# Designing an antibody Fv against ribosomal protein bS20

This site on bS20, a protein of the bacterial small ribosomal subunit, poses a problem of mixed charge. Its helices carry lysines and arginines close to acidic residues, with only scattered hydrophobic side chains between them. A charged binder residue can therefore find a partner and a repelling neighbor within the same reach.

Target sequence: MAHHKSAIKRIRTSEAARLRNRNNRSRMKTALKKWRDLIEEGKLEEAKLAFPKLMSHIMSLPAKGTLKKQTASRKISRLAVELQKAFASAQSQPTA

Starting Fv: VH: EVQLVESGGGLVQPKGSLKLSCAASGFDFSDRRMNWVRQAPGKGLEWVARIGNKPQNYVTYYADSVKDRFTISRDDSQSMLYLQMNNLKTEDTAMYYCVRGSFSYWGQGTSVTVSS VL: DIQMTQSPASLSASVGETVTITCRASGNIGDRLAWFQQKQGKSPQLLVYNADFLEDGVPSRFSGSGSGTQYSLKINSLQPEDFGSYYCQHSDLITATFGGGTKLEIK

Folding the sequences together gives this model.
Amino acid sequence: MAHHKSAIKRIRTSEAARLRNRNNRSRMKTALKKWRDLIEEGKLEEAKLAFPKLMSHIMSLPAKGTLKKQTASRKISRLAVELQKAFASAQSQPTA
Amino acid sequence: EVQLVESGGGLVQPKGSLKLSCAASGFDFSDRRMNWVRQAPGKGLEWVARIGNKPQNYVTYYADSVKDRFTISRDDSQSMLYLQMNNLKTEDTAMYYCVRGSFSYWGQGTSVTVSS
Amino acid sequence: DIQMTQSPASLSASVGETVTITCRASGNIGDRLAWFQQKQGKSPQLLVYNADFLEDGVPSRFSGSGSGTQYSLKINSLQPEDFGSYYCQHSDLITATFGGGTKLEIK
């Protein structure tokens, strides 16, 4: 009886973690897509202002078990380079 | 649902002109950059032109192959994108796609044939 | 201007195989690279953006990778519906450039 109840608890705990990680990954994808849209729409100042919140979101995922720390850091680094290059391109853009 | 519907394609002689239209619906058109992309028969994709939104002062960019011959424009009050094509050449023969700024949404295309 | 060199131009593979398509940029594009699928007679559809982010609704057997000037699209466990053409694309705030395409034929 006690061993059976422990097995049931482990199954329920593992299932809850799976659902939580799926939801966290979905929220990250939504946030990344919204941020990407700002870059693509030329709203670079809005993208710059939104970036710290996006970084905080991505960096919160390793503690939740959704991503490895190295994976989160690599994603942030690539996005930071993306933002930097977007601003560099805009500085060479003629207005008239 | 996001929809982009192109029209205005057809058969035209070299050095002629044609104006393409794209009717947009299902999103805030004024908030998006817009593109034209073309595909010659049996060939790959070629980006043609881009127009910014109002905050970007409707800035335009063109591929070198169409610069000074094509003009991209938009009417935000009617949610319409346009491509005015002048001095057409046989190499302009293609399917022309209306594409939203993130390239996530594409129209079905309108066919342009430039032939004697 | 950035040029995109895509290889191979055509590829034949069997269902269940893993295939890789590559794209080389003439300069560093900072992971601003996308992959598109185009089935015959249809408009292109976005598969991957920012080098390795999968678009919503795209099967997980698709994955993108790479950095700098070298990028790849990998299709694990190829399915019959994966037949068609594939294009890489670089896009910045000024222009966009497509690779030459890869026609994927299923044996």

The prefixes H: and L: mark the binder's heavy and light chains, each numbered sequentially, and unprefixed residues belong to the target. All structures and binding effects here come from computation, not experiment.

The starting Fv, our first working design, relies heavily on salt bridges. H:R32 and H:R33 meet D37 and E40, L:D31 and L:D52 meet R78, and L:R32 meets E82.

## 1. L:L93H

The binder with L:L93H is predicted to bind more avidly than the starting design. In CDR-L3, leucine touches only A86, whereas histidine also reaches I39 and S89. Its flat, polar ring plausibly suits this partly polar patch better. Elsewhere, H:S102 gains a backbone hydrogen bond with R36, while H:Q56 leaves G42. The mutation enters the working design.

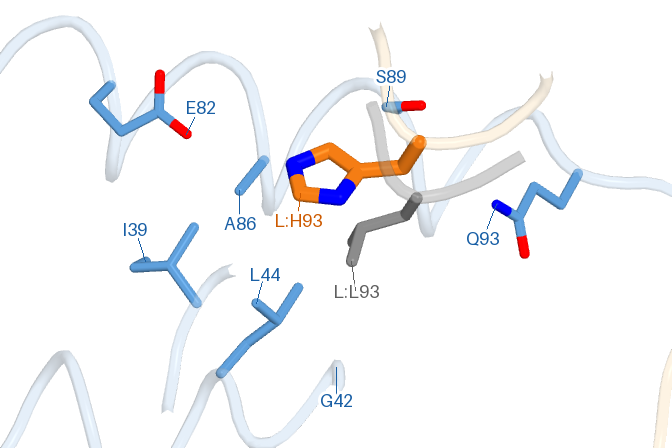
L:L93H near I39, A86 and S89, with the old side chain in gray, the new one in orange and target residues in blue. The close-ups each come from a single predicted structure, whose polar contacts are dashed; only those that persist from model to model count as bonds in the text.

## 2. H:R32S

With H:R32S in place, predicted binding falls. In the working design this CDR-H1 arginine forms salt bridges with D37 and E41 and lies against E41. Serine has neither the charge nor the length to do so, which probably explains the loss, although the variant cannot be placed reliably on the target. Arginine stays.

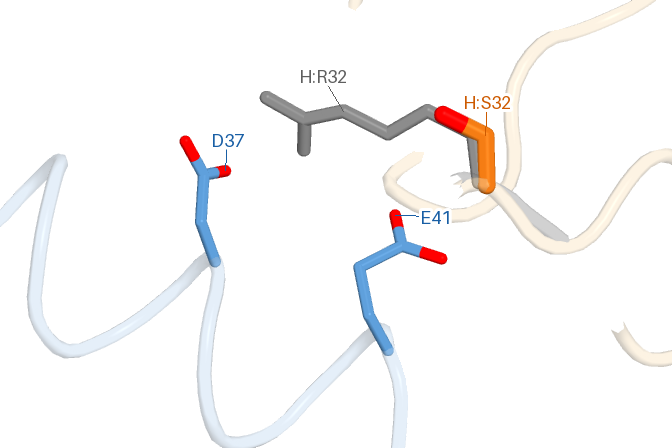
H:R32S beside D37 and E41, with the variant laid onto the earlier design's pose.

## 3. H:S102V + L:D52N

Introduced into the working design, H:S102V + L:D52N produces a large loss in computed binding. H:S102, in CDR-H3, has a backbone hydrogen bond with R36 and rests against E40, while L:D52, in CDR-L2, pairs with R78. Asparagine removes that pairing's negative charge, and valine puts a branched hydrocarbon beside charged residues. With no dependable pose, either could be responsible, and both are dropped.

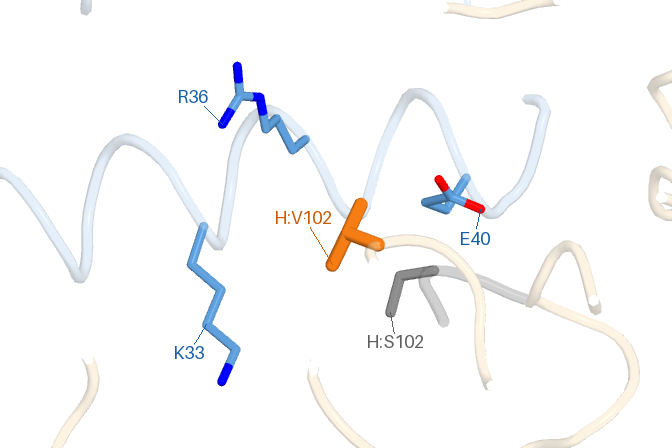
H:S102V with K33, R36 and E40.

## 4. H:S104D

Taken on its own, H:S104D appears binding-neutral in the model. The CDR-H3 serine's hydrogen bond to K33 becomes a salt bridge, but the new carboxylate also sits near D37. Attraction and repulsion may cancel, and the working design keeps serine.

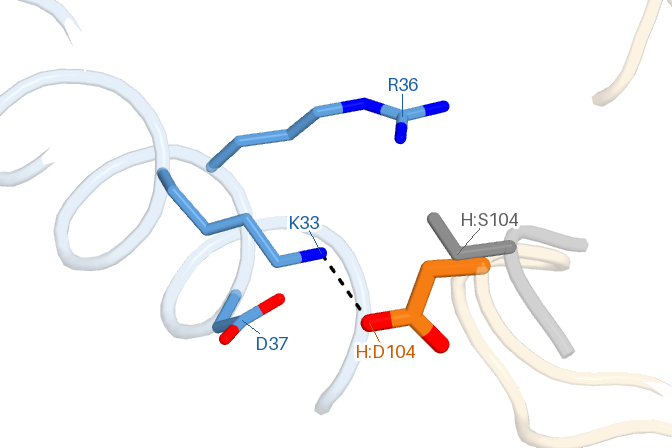
H:S104D with K33, R36 and D37.

## 5. L:R32K + L:F53Y

The binder with L:R32K + L:F53Y is expected to bind less avidly than the working design. L:R32, in CDR-L1, bridges E40 and E82, and L:F53, in CDR-L2, nestles among L32, K75, R78 and L79. Lysine offers fewer hydrogen-bonding directions than arginine, and tyrosine brings a hydroxyl into a largely hydrocarbon setting. The variant's placement is uncertain, so both explanations remain conjecture. Neither mutation is kept.

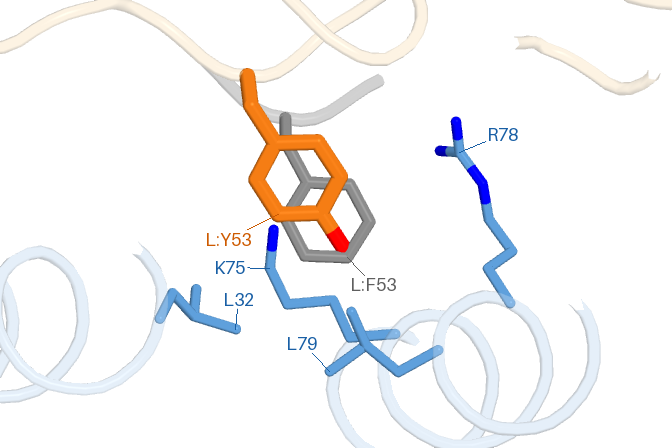
L:F53Y among L32, K75, R78 and L79.

## 6. H:F103M + L:R32Q

With H:F103M + L:R32Q in place, predicted binding rises sharply. L:Q32 gives up arginine's salt bridges to E40 and E82, but hydrogen-bonds to the R78 backbone and lies along V81, E82 and K85. A neutral amide may fit between R78 and K85 more comfortably than another positive charge.

Neither residue at H:103, in CDR-H3, makes lasting target contact, so any effect there is presumably indirect. H:V59 and H:Y61 now reach P94, while the H:D31–K43 and H:R32–E41 salt bridges disappear. The gain belongs to the pair, and both mutations are carried forward.

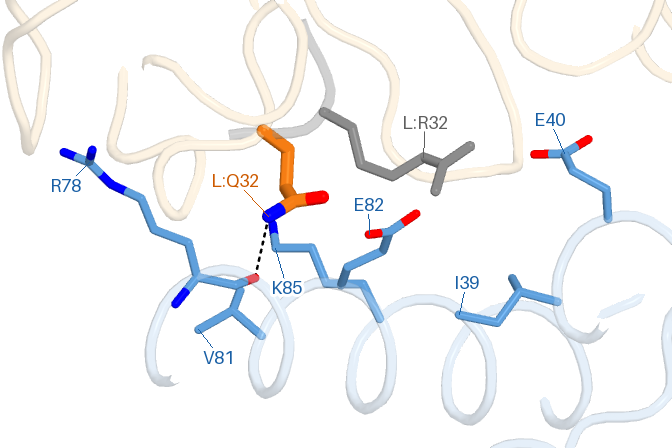
L:R32Q with E40, R78, V81, E82 and K85.

## 7. L:D52E

Introduced into the working design, L:D52E produces a loss in modelled binding. Aspartate now engages R74, K75 and R78 through salt bridges and has a backbone hydrogen bond with K75. Glutamate keeps only the K75 salt bridge and adds one to R25, while L:Q32 loses its bond to the R78 backbone. The charge is unchanged, so the extra methylene probably misplaces the carboxylate within this basic cluster. Aspartate stays.

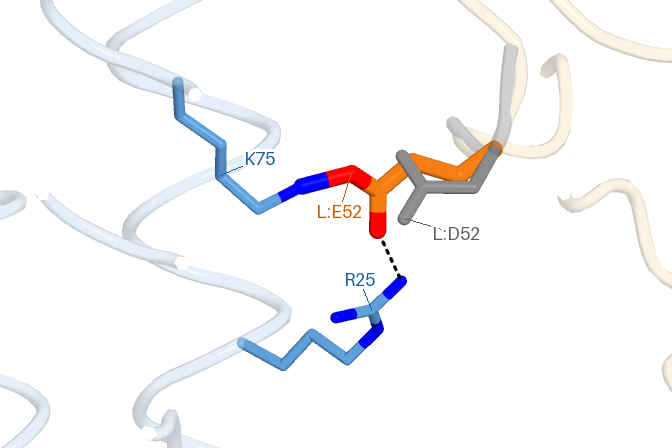
L:D52E with R25 and K75, with the old binder laid onto the new pose.

## 8. L:Q32R + L:H93L

Taken together, L:Q32R + L:H93L appears to disfavor binding strongly in the model. These reversions remove the glutamine bonded to the R78 backbone and the histidine lying against K85 and A86, and no convincing pose emerges. H:M103 is still present, so it seems unable to sustain the earlier gains alone. The two reversions' shares cannot be separated, and both are discarded.

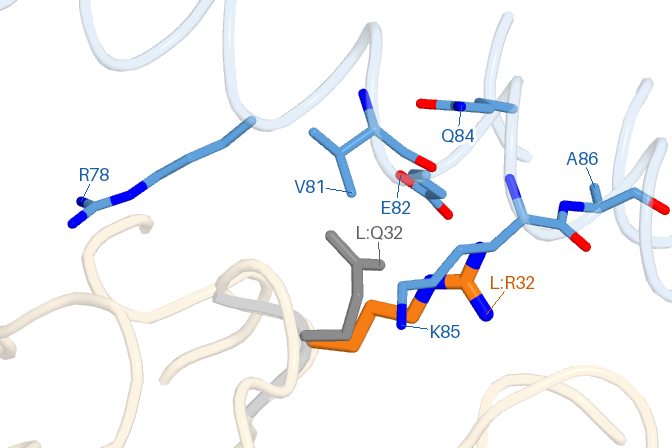
L:Q32R near R78, V81, E82 and K85, with the variant laid onto the earlier design's pose.

## 9. H:P55T + H:Q56N

The binder with H:P55T + H:Q56N should bind about as avidly as the working design. Both original CDR-H2 residues only graze the region around G42. Threonine settles against G42, while the shorter asparagine merely brushes Q93. These peripheral changes seem too small to matter, or they offset each other. The working design is unchanged.

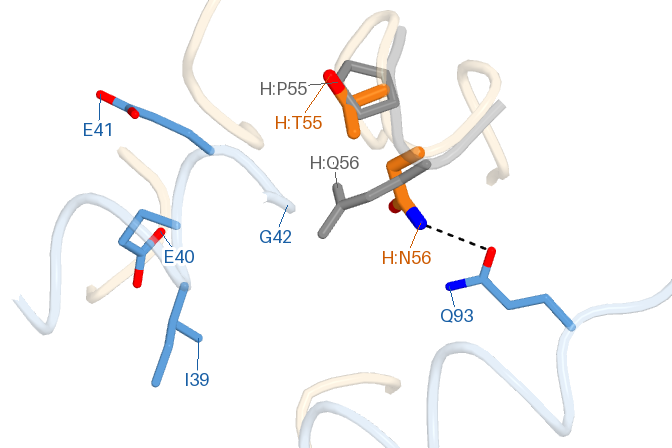
H:P55T + H:Q56N with E40, E41, G42 and Q93.

## 10. H:P55A + L:G30P

With H:P55A + L:G30P in place, computed binding falls. Alanine loses proline's faint contact with E41 and G42. The new CDR-L1 proline meets V81 more fully than glycine does, but nearby L:Q32 loses both its R78 backbone bond and its packing against E82. Proline may constrain the loop unfavorably, though the alanine could also contribute. Neither is retained.

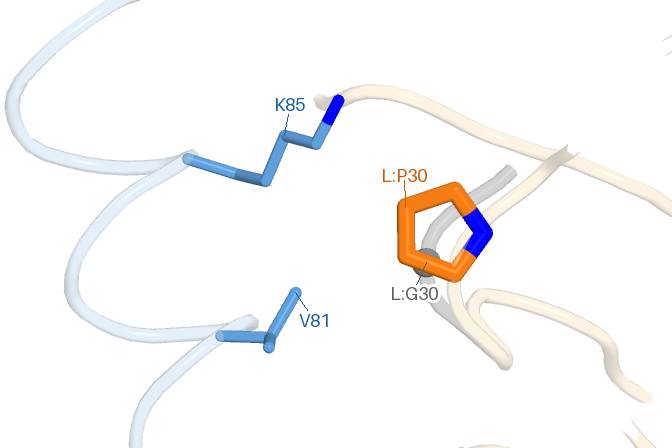
L:G30P beside V81 and K85.

## 11. H:S102Y + L:G30Y

Introduced into the working design, H:S102Y + L:G30Y produces a predicted loss in binding. H:Y102 lies against R36 and E40 but lacks the backbone hydrogen bond that serine now makes with E40. L:Y30 covers R78, V81 and K85, far more than glycine reaches, while H:V59 and H:Y61 lose P94. The two rings may shift the binder at a cost that outweighs their added surface. Both are dropped.

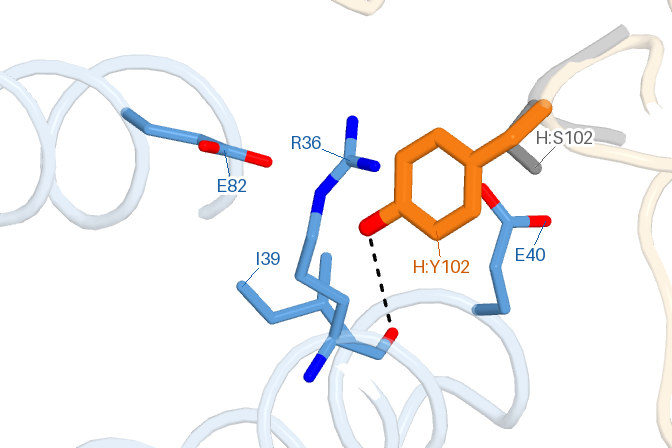
H:S102Y with R36, I39, E40 and E82.

## 12. H:S102R

Taken on its own, H:S102R appears to leave computed binding about level. Arginine preserves the backbone bond with E40 and adds salt bridges to E40 and E82, but presses against the like-charged R36. A large side chain evidently can fit here, with repulsion perhaps consuming the benefit of the new bridges. Serine stays.

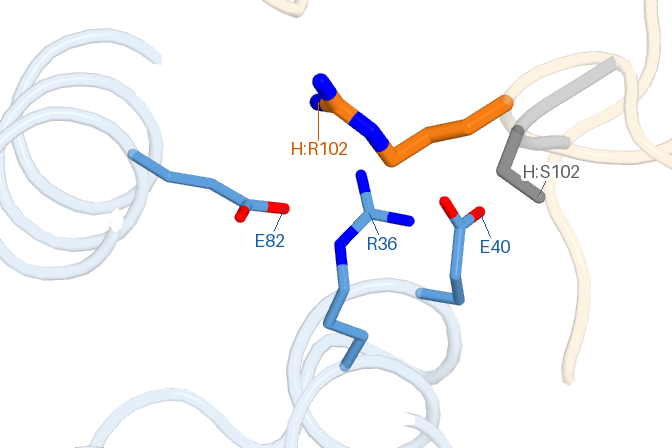
H:S102R with R36, E40 and E82.

## 13. H:P55I + L:A51V

The binder with H:P55I + L:A51V is predicted to bind more avidly than the working design. Isoleucine packs against G42 and K43, where proline only skims the loop. Valine, in CDR-L2, keeps alanine's contact with R78 using a larger side chain. H:Q56 also regains G42, and L:H93 bonds to the E82 backbone, although L:D52 loses some packing with R78. Modest nonpolar additions may tighten the fit without adding charge, but neither is tested alone. Both join the working design.

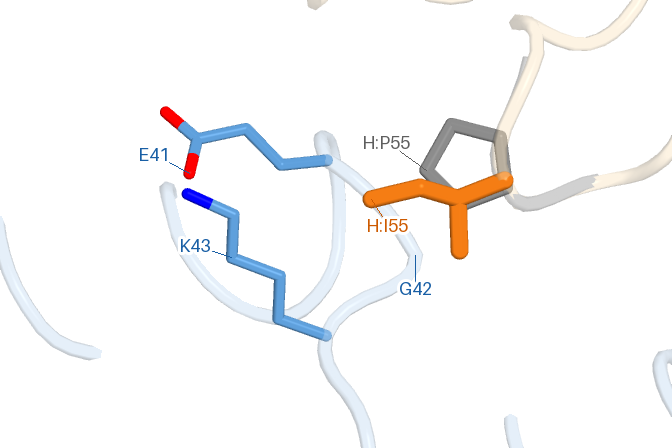
H:P55I with E41, G42 and K43.

## 14. L:Y49L

With L:Y49L in place, predicted binding stays level. At this framework position leucine lies against R36 as tyrosine does, and neighboring L:N50 gains a hydrogen bond to R36. The contact apparently does not require an aromatic ring. With no clear gain, tyrosine remains.

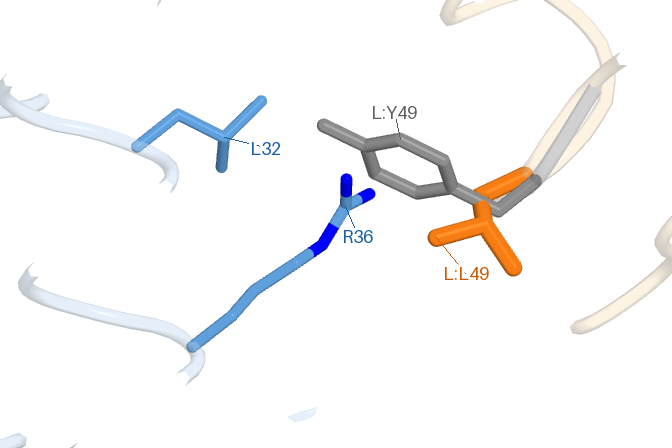
L:Y49L beside L32 and R36.

## 15. L:G30V + L:H93D

Introduced into the working design, L:G30V + L:H93D produces a loss in modelled binding. Valine extends glycine's slight contact to cover V81 and K85. Aspartate touches A86 and S89 but loses histidine's K85 contact and E82 backbone bond, and its charge may be unwelcome near E82. L:Q32 also loses its hold on R78, V81 and E82, echoing the disturbance seen in design 10. Either mutation could be responsible, and neither is kept.

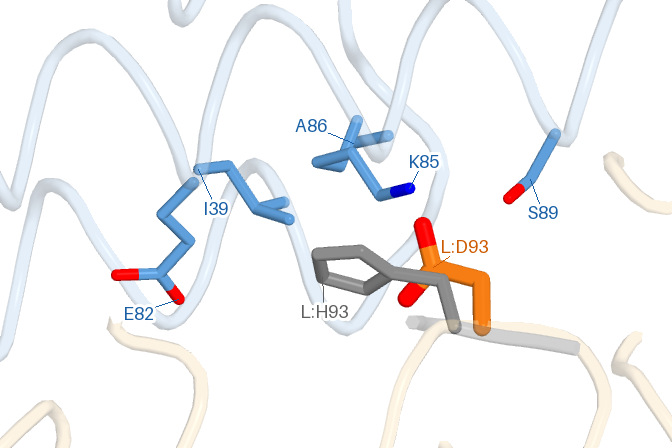
L:H93D with E82, K85, A86 and S89.

## What this target wants from a binder

The best design overall is design 13, which carries H:P55I + H:F103M + L:R32Q + L:A51V + L:L93H. It is predicted to bind far better than the start, with a confidently modelled interface.

Final Fv: VH: EVQLVESGGGLVQPKGSLKLSCAASGFDFSDRRMNWVRQAPGKGLEWVARIGNKIQNYVTYYADSVKDRFTISRDDSQSMLYLQMNNLKTEDTAMYYCVRGSMSYWGQGTSVTVSS VL: DIQMTQSPASLSASVGETVTITCRASGNIGDQLAWFQQKQGKSPQLLVYNVDFLEDGVPSRFSGSGSGTQYSLKINSLQPEDFGSYYCQHSDHITATFGGGTKLEIK

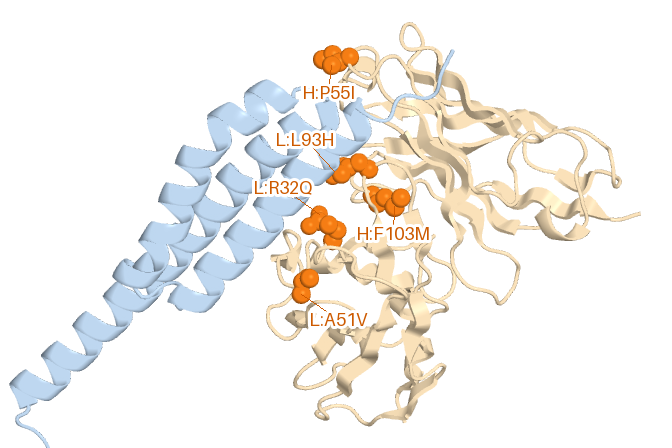
The final complex, with the target in pale blue, the binder in pale orange and side chains that differ from the start as orange spheres.

The predictions favor matched charges where the target's own charges cluster. Arginines at H:32 and H:33 meet D37 and E40, while aspartates at L:31 and L:52 serve R78 and K75. Of these, H:32 fares worse as serine and L:52 as glutamate.

Along the mixed stretch from R78 to A86, the models favor polar side chains that both pack and bond to the target backbone: histidine at L:93 and, in combination with H:M103, glutamine at L:32. Nonpolar contact comes from L:F53 against L32 and L79, and from the jointly introduced H:I55 and L:V51 against the G42 loop and R78.

The predictions give no reward for new salt bridges that also bring like charges together, as at H:102 and H:104. They also argue for keeping glycine at L:30, since every replacement adds contact yet belongs to a weaker design, though always alongside a second mutation. Above all, they caution against changes that cost L:Q32 its bond to the R78 backbone or draw L:D52 out of its basic cluster.